Researcher: The target is a nucleoside 2-deoxyribosyltransferase from a Prolixibacteraceae bacterium: MKIYISGKITGLKPEQFMPVFEKAESLLREAGYTNIVNPTKLGIHTGEDWSRAMAICMPELETCDAIYMLDNWRESFGARHELHRAMHRRIRIMFGPEDIN

The starting binder is a nanobody, numbered sequentially along its chain: QVQLQESGGGLVQPGGSLRLSCAASGSNTSGATRGWYRQPPGKQREWVATILSGGSAFYADSVKGRFAISRDNAKNTVYLQMNDLKPEDTAVYYCNAYRGAHSSWGQGTQVTVSS

Structure prediction before any mutation:
């Protein structure tokens, strides 16, 4: 099972987003998942053009079986776009640790 | 404006070690997040490691357990200790410093892992 972590990166500093994504990845690994796409590991930077970030992230999402939404997803245009795509592609959606199983 | 200079690259055999340095000048970077990236031959630049201003470090899966990022704020310098080097680690290594919404980049240092 391949899982994509989705959350706010644009407009945040690494100090604000790196720990949040790493915590989510750790929770998924503790639950037994080994194939995790963490966007912070794809070379996406604060201040990069949104279109370029989506061009890197969207192909990865489309190969995933599930998307794990971080709490701040409503504040992120990118995360909302990814959620919409996941819904359209019928990718499983997880909204927090309780959804991991 | 921050200027970054990488050093410590070179030719090394598989299983060997190198320590890269990235000295910053023109501004204090003790409050900045610093990182290492690499560009393998014929490939796009990829993320290697990040160290936050508080010292927390993060690594790409391909280097975790073999590479260690550290910082010396008194010298305005970050390091990348690379152990158990593999041919796949061959690349030009770049450091950066995050300045608000922008990154400053160094010129790069070549690391070649070959028999």
């Amino acid at each position: 099972m391949k899982i994509y972590i989705s959350g706010k990166i644009t407009g945040l500093k690494p100090e604000q987003f790196m720990p949040v994504f790493e915590k989510a990845e750790s929770l998924l690994r503790e639950a037994g998942y080994t194939n995790i796409v963490n966007p912070t590991k794809l070379g996406i930077h604060t201040g990069e053009d949104w279109s370029r970030a989506m061009a890197i992230c969207m192909p990865e999402l489309e190969t995933c079986d599930a998307i794990y939404m971080l709490d701040n997803w409503r504040e992120s245009f990118g995360a909302r776009h990814e959620l919409h795509r996941a819904m359209h592609r019928r990718i499983r959606i997880m909204f927090g640790p309780e959804d991991i199983n | 404006q921050v200027q970054l200079q990488e050093s410590g690259g070179g030719l090394v055999q598989p299983g060997g070690s190198l320590r890269l340095s990235c000295a910053a000048s023109g501004s204090n970077t003790s409050g900045a997040t610093r990182g290492w990236y690499r560009q393998p031959p014929g490939k796009q630049r990829e993320w290697v490691a990040t160290i936050l201003s508080g010292g927390s470090a993060f690594y790409a899966d391909s280097v975790k357990g073999r590479f260690a990022i550290s910082r010396d704020n008194a010298k305005n310098t970050v390091y990348l200790q690379m152990n158990d080097l593999k041919p796949e680690d061959t690349a030009v290594y770049y450091c950066n410093a995050y300045r608000g919404a922008h990154s400053s980049w160094g010129q790069g240092t070549q690391v070649t892992v070959s028999s």

Where do they meet?

Modeller: On target helices and a loop containing His45. The binder's Thr33, Leu52, Ser53 and Phe58 cover the helical stretch from the target's Pro14 to Glu22, with Thr33 and Ser53 hydrogen bonding to Glu15. The binder's Tyr37 and Tyr98 hydrogen bond to His45, its Trp47 lies against Met18 and Lys41, and its Asp61 forms salt bridges with Arg29 and Lys41. These structures and all binding effects are computed, not measured, and may be mistaken.

Researcher: What does G31F do, in CDR1?

Modeller: It is predicted to weaken binding. Gly31 only grazes the target's Glu15, and with phenylalanine there the nanobody has no reliable placement. A large hydrophobic ring may be a poor neighbour for that acidic residue. The starting sequence remains the working design.

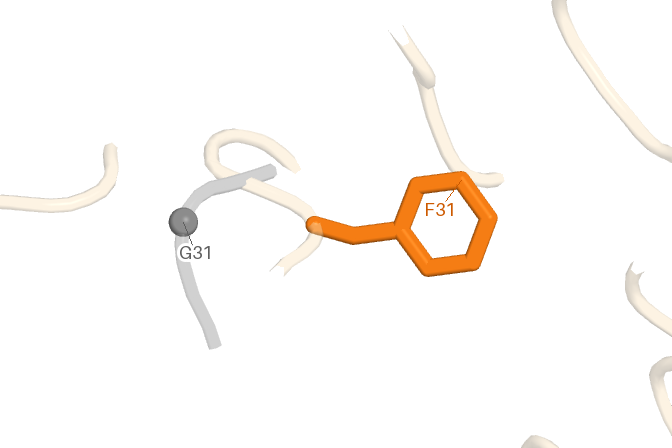
G31F overlaid on the earlier pose, with no target residue near enough to draw; close-ups show old side chains in gray, new ones in orange and target residues in blue. These views use one predicted model apiece and draw its polar contacts as dashes; a bond that most other predictions lack is treated as absent in the text.

Researcher: And A101I, in CDR3?

Modeller: That mutant is a better predicted binder and becomes the working design. Ala101 just brushes the target's Gly47, whereas Ile101 uses its backbone to hydrogen bond with Thr46 and with the backbone of Gly47. The branched side chain probably helps indirectly, by favouring an extended conformation that lines up with the target's loop.

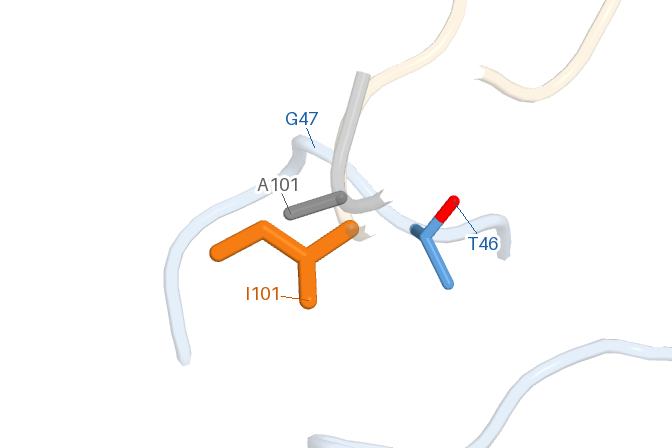
A101I with the target's Thr46 and Gly47.

Researcher: What about N28T, in CDR1?

Modeller: Predicted binding is essentially unchanged, so Asn28 stays. Neither residue makes lasting contact with the target. Elsewhere, a salt bridge appears between the binder's Lys64 and the target's Glu22, without a net benefit.

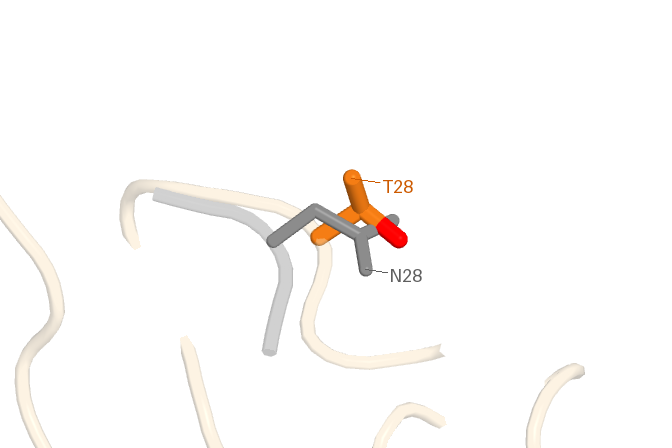
N28T, with no target residue close enough to show.

Researcher: How does I101F compare?

Modeller: It comes out behind in the prediction, and Ile101 is kept. The backbone hydrogen bonds to the target's Thr46 and Gly47 give way to an uncertain binding arrangement. Phenylalanine is hydrophobic too, but bulkier and unbranched next to the backbone, so shape seems to matter here.

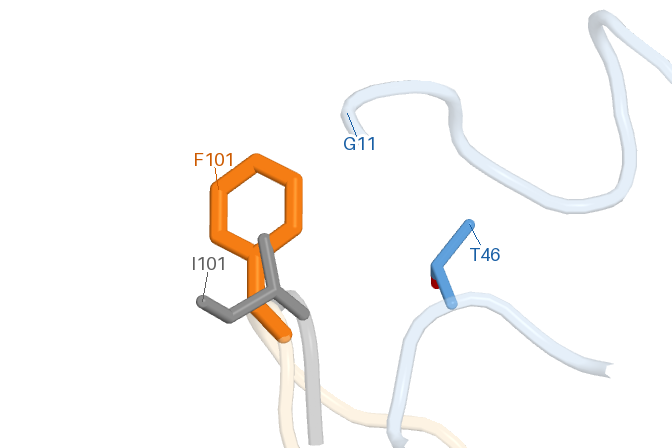
I101F with the target's Gly11 and Thr46.

Researcher: What happens with L52F, in CDR2?

Modeller: The mutant is predicted to bind far worse. Leu52 rests against the target's Pro14 and Glu15, and with phenylalanine no convincing complex forms in the model. The leucine likely fits closely against this helix, leaving little room for a rigid ring. It stays.

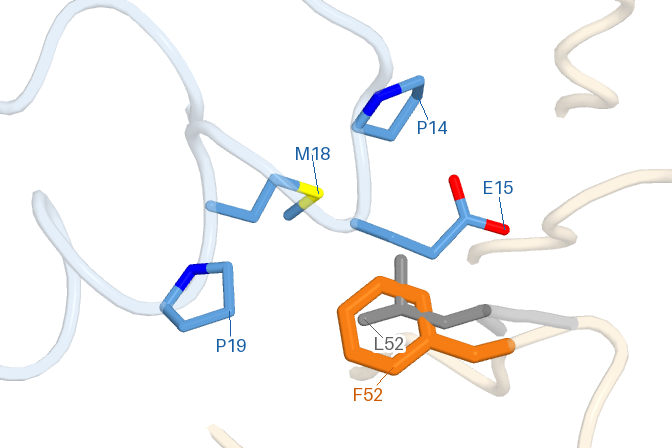
L52F with the target's Pro14, Glu15, Met18 and Pro19.

Researcher: And Y59M, further along CDR2?

Modeller: The prediction is about level, so the working design keeps Tyr59. Both side chains make only glancing contact with the target's Lys41, which suggests a tolerant position. Meanwhile the binder's Ile101 picks up packing against Leu12 and loses its backbone bond to Gly47.

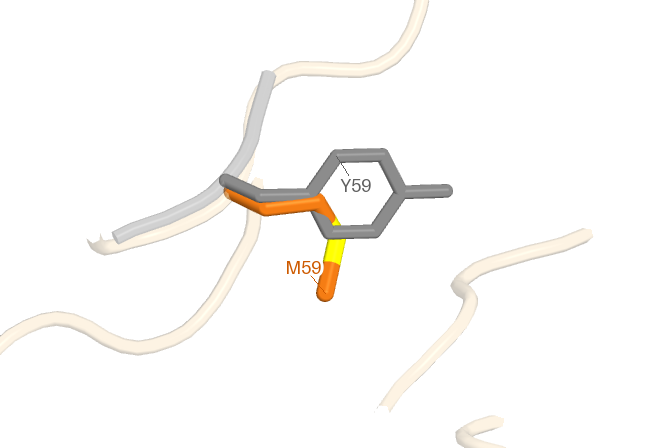
Y59M, with no target residue within drawing range.

Researcher: What does Y98E do, in CDR3?

Modeller: It gives a much poorer predicted binder and is dropped. Tyr98 lies against the target's Pro14 and Thr46, spanning helix and loop. With glutamate, the model cannot settle on a pose. Aromatic rings pack well on proline, and a smaller, charged side chain probably cannot replace that surface.

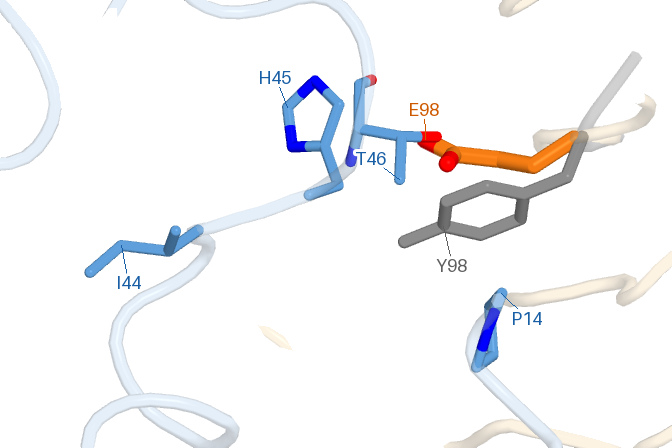
Y98E overlaid on the earlier pose, with the target's Pro14, Ile44, His45 and Thr46.

Researcher: How about G31S+G100Y, across CDR1 and CDR3?

Modeller: Together they are predicted to weaken binding, so both glycines remain. Gly31 is only lightly in touch with the target's Glu15 and Gly100 has no stable partner, yet the mutant's placement is uncertain. Losing glycine's flexibility could disturb a loop, but the contacts don't explain the result or single out either substitution.

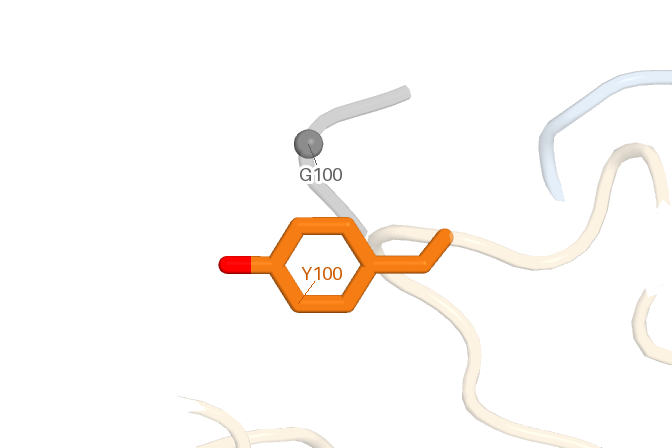
G100Y overlaid on the earlier pose, with no target residue near enough to draw.

Researcher: And Y98Q+S103Y, both in CDR3?

Modeller: This mutant falls far behind in the prediction and is set aside. In the working design, Tyr98 packs against the target's Pro14 and Thr46, while Ser103 hydrogen bonds to the Thr46 backbone. No dependable pose survives the pair. Removing one ring and adding another in place of a small serine could each upset the fit.

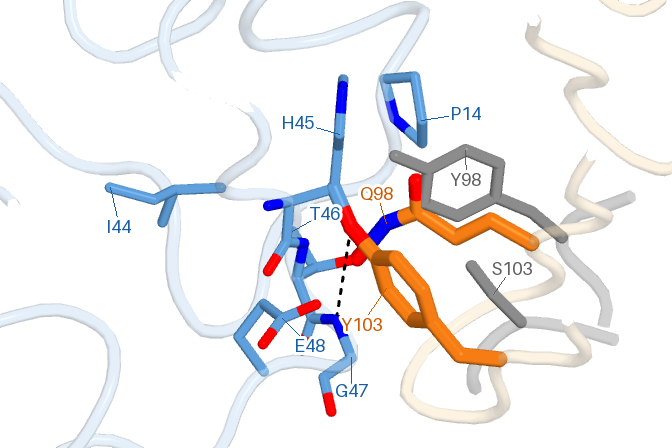
Y98Q+S103Y with the target's Pro14 and Ile44 through Glu48.

Researcher: What about T33Q, in CDR1?

Modeller: It is predicted to weaken binding greatly, and Thr33 stays. The threonine sits against the target's Pro14 and hydrogen bonds to Glu15. Glutamine can donate hydrogen bonds too, but the mutant has no well-defined placement, perhaps because the longer side chain crowds the helix.

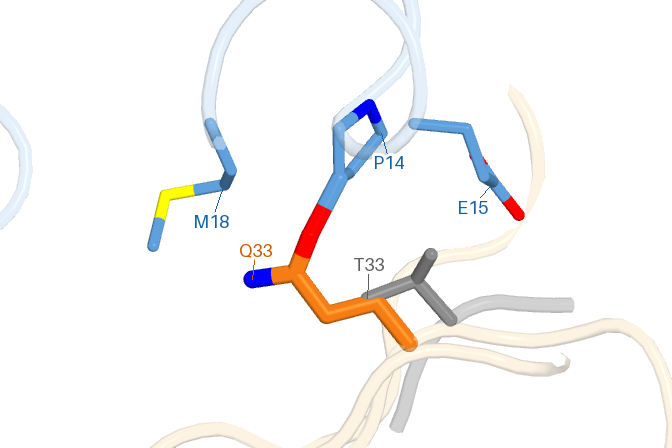
T33Q with the target's Pro14, Glu15 and Met18.

Researcher: And T33A, at the same position?

Modeller: That comes out ahead in the prediction and joins Ile101 in the working design. Ala33 keeps the packing on the target's Pro14 and gives up the Glu15 hydrogen bond. Taken with glutamine, this suggests that small size matters more here than polarity.

Other contacts shift as well. The binder's Trp47 gains packing on His45, and Ile101 loses its backbone bond to Gly47. The binder's Asp61 loses both its salt bridge to Arg29 and its unfavourable closeness to Glu25. The nanobody may be seating itself a little differently.

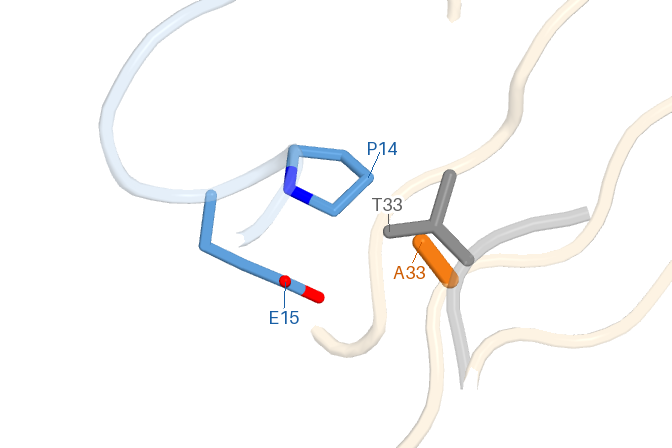
T33A with the target's Pro14 and Glu15.

Researcher: How does F58L+G100K fare, in CDR2 and CDR3?

Modeller: It is a far poorer predicted binder, so neither substitution is kept. Phe58 covers the target's Met18 and Glu22, Gly100 skims Lys13, and the mutant lacks a trustworthy pose. Leucine gives up the flat ring against methionine, and Lys100 could bring a like charge near Lys13. Either or both might be responsible.

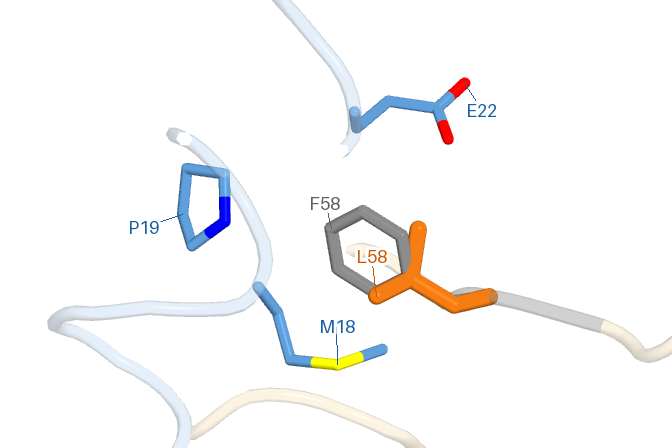
F58L overlaid on the earlier pose, with the target's Met18, Pro19 and Glu22.

Researcher: What does Y98F do?

Modeller: The mutant is predicted to bind much worse, and tyrosine stays. Tyr98 packs against the target's Pro14 and Thr46, but phenylalanine yields no reliable complex despite keeping the ring. That points to the hydroxyl. Tyr98 hydrogen bonds to His45 in the starting design, so a polar anchor may be missing, although that bond is not evident in the present working design.

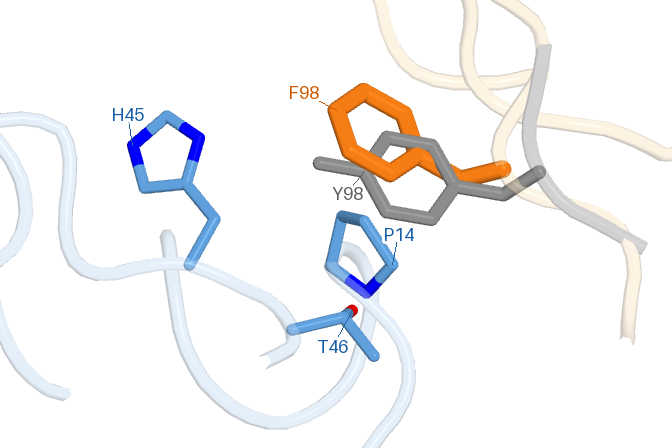
Y98F overlaid on the earlier pose, with the target's Pro14, His45 and Thr46.

Researcher: And F58Y+Y59F, side by side in CDR2?

Modeller: The pair is predicted to strengthen binding, and both enter the working design. Tyr58 lies on the target's Met18 and Glu22 as phenylalanine does, and Phe59, like Tyr59, hardly reaches Lys41. A hydroxyl may suit the polar surroundings of Glu22, but the unchanged contacts don't account for the gain, and neither substitution can be credited alone.

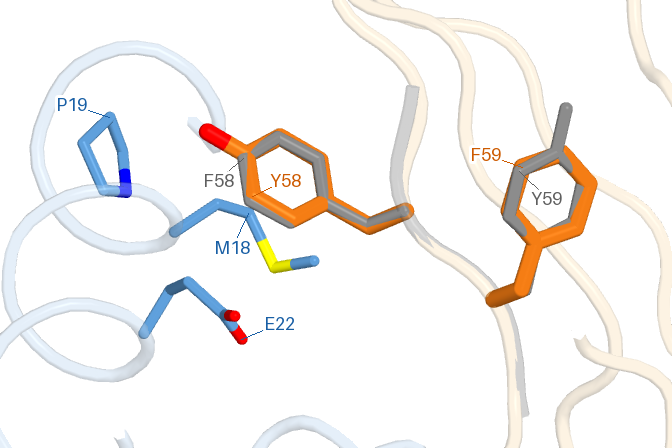
F58Y+Y59F with the target's Met18, Pro19 and Glu22.

Researcher: What about G31N, in CDR1?

Modeller: It makes a better predicted binder and is carried forward. Neither Gly31 nor Asn31 has a persistent target contact at this stage, so the interface offers no explanation. Asparagine can adopt some backbone shapes otherwise typical of glycine, and might suit this loop better than phenylalanine does, but that is conjecture.

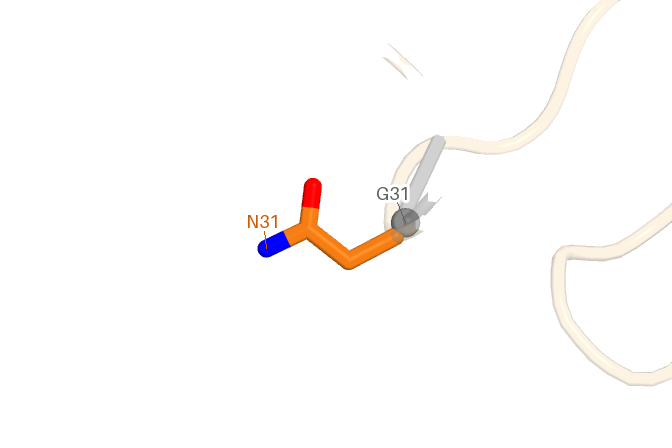
G31N, with no target residue close enough to show.

Researcher: How does S103L compare, in CDR3?

Modeller: It comes out well behind in the prediction, so Ser103 remains. The serine's backbone now hydrogen bonds to the target's Glu48, and leucine leaves the binding arrangement unresolved. Leucine has the same backbone groups, so its bulk or the missing hydroxyl is the likely problem. That also fits the mutant containing S103Y, where bulk increases too.

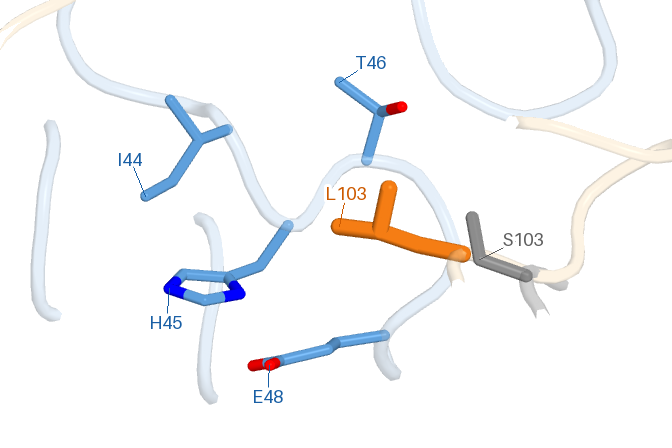
S103L with the target's Ile44, His45, Thr46 and Glu48.

Researcher: And Y98L?

Modeller: It is predicted to bind far worse, and Tyr98 is retained. Here the tyrosine packs against the target's Pro14, His45 and Thr46 and hydrogen bonds to His45. With leucine, no credible pose emerges. Considering glutamate, glutamine and phenylalanine as well, the site appears to need both the ring and its hydroxyl.

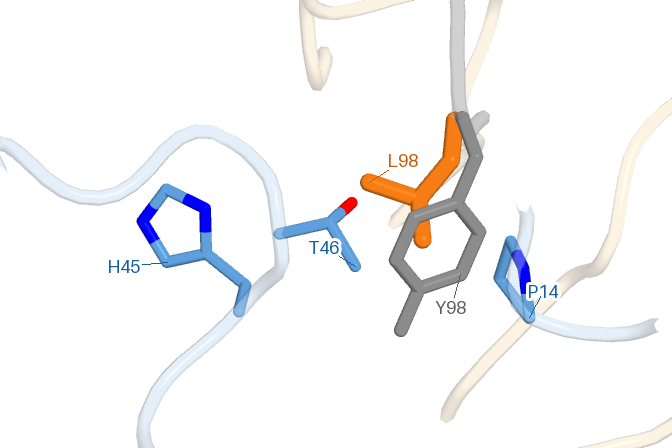
Y98L with the target's Pro14, His45 and Thr46.

Researcher: Which design is best overall?

Modeller: The one carrying G31N+T33A+F58Y+Y59F+A101I, a far better predicted binder than the start, with a confidently modelled interface.

Its sequence is: QVQLQESGGGLVQPGGSLRLSCAASGSNTSNAARGWYRQPPGKQREWVATILSGGSAYFADSVKGRFAISRDNAKNTVYLQMNDLKPEDTAVYYCNAYRGIHSSWGQGTQVTVSS

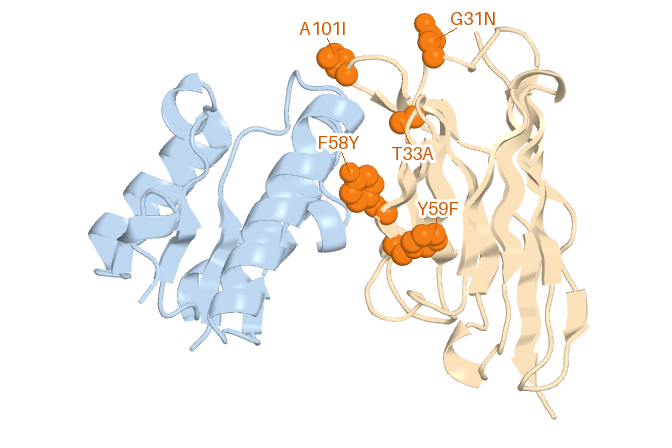
The whole final complex, with the target in pale blue, the binder in pale orange and side chains that differ from the start as orange spheres.

Researcher: So what does this target want from a binder?

Modeller: The predictions favour a close fit over the helix around the target's Pro14, together with a hold on the His45 loop. The binder's Tyr98 links the two, and every mutant replacing it is predicted to bind far worse. On the helix, they favour a small Ala33 against Pro14, Leu52 against Pro14 and Glu15, and an aromatic residue at 58, here tyrosine, over Met18, Pro19 and Glu22. The binder's Ser53 supplies hydrogen bonding to Glu15.

The framework also takes part in the modelled interface, though no mutant tests it: Tyr37 hydrogen bonds to the target's His45, Trp47 packs between Met18 and the loop, and Asp61 pairs with Lys41 despite lying near the like-charged Glu25. In CDR3, His102 and a small Ser103 meet the target's Glu48. Isoleucine is preferred at binder position 101 and asparagine at 31, though neither has a steady contact in the final complex.

The predictions argue against replacing the binder's Tyr98, adding bulk at 33, 52 or 103, or placing phenylalanine at 31 or 101. Gly100 is best left alone, with the caveat that it changes only in paired substitutions.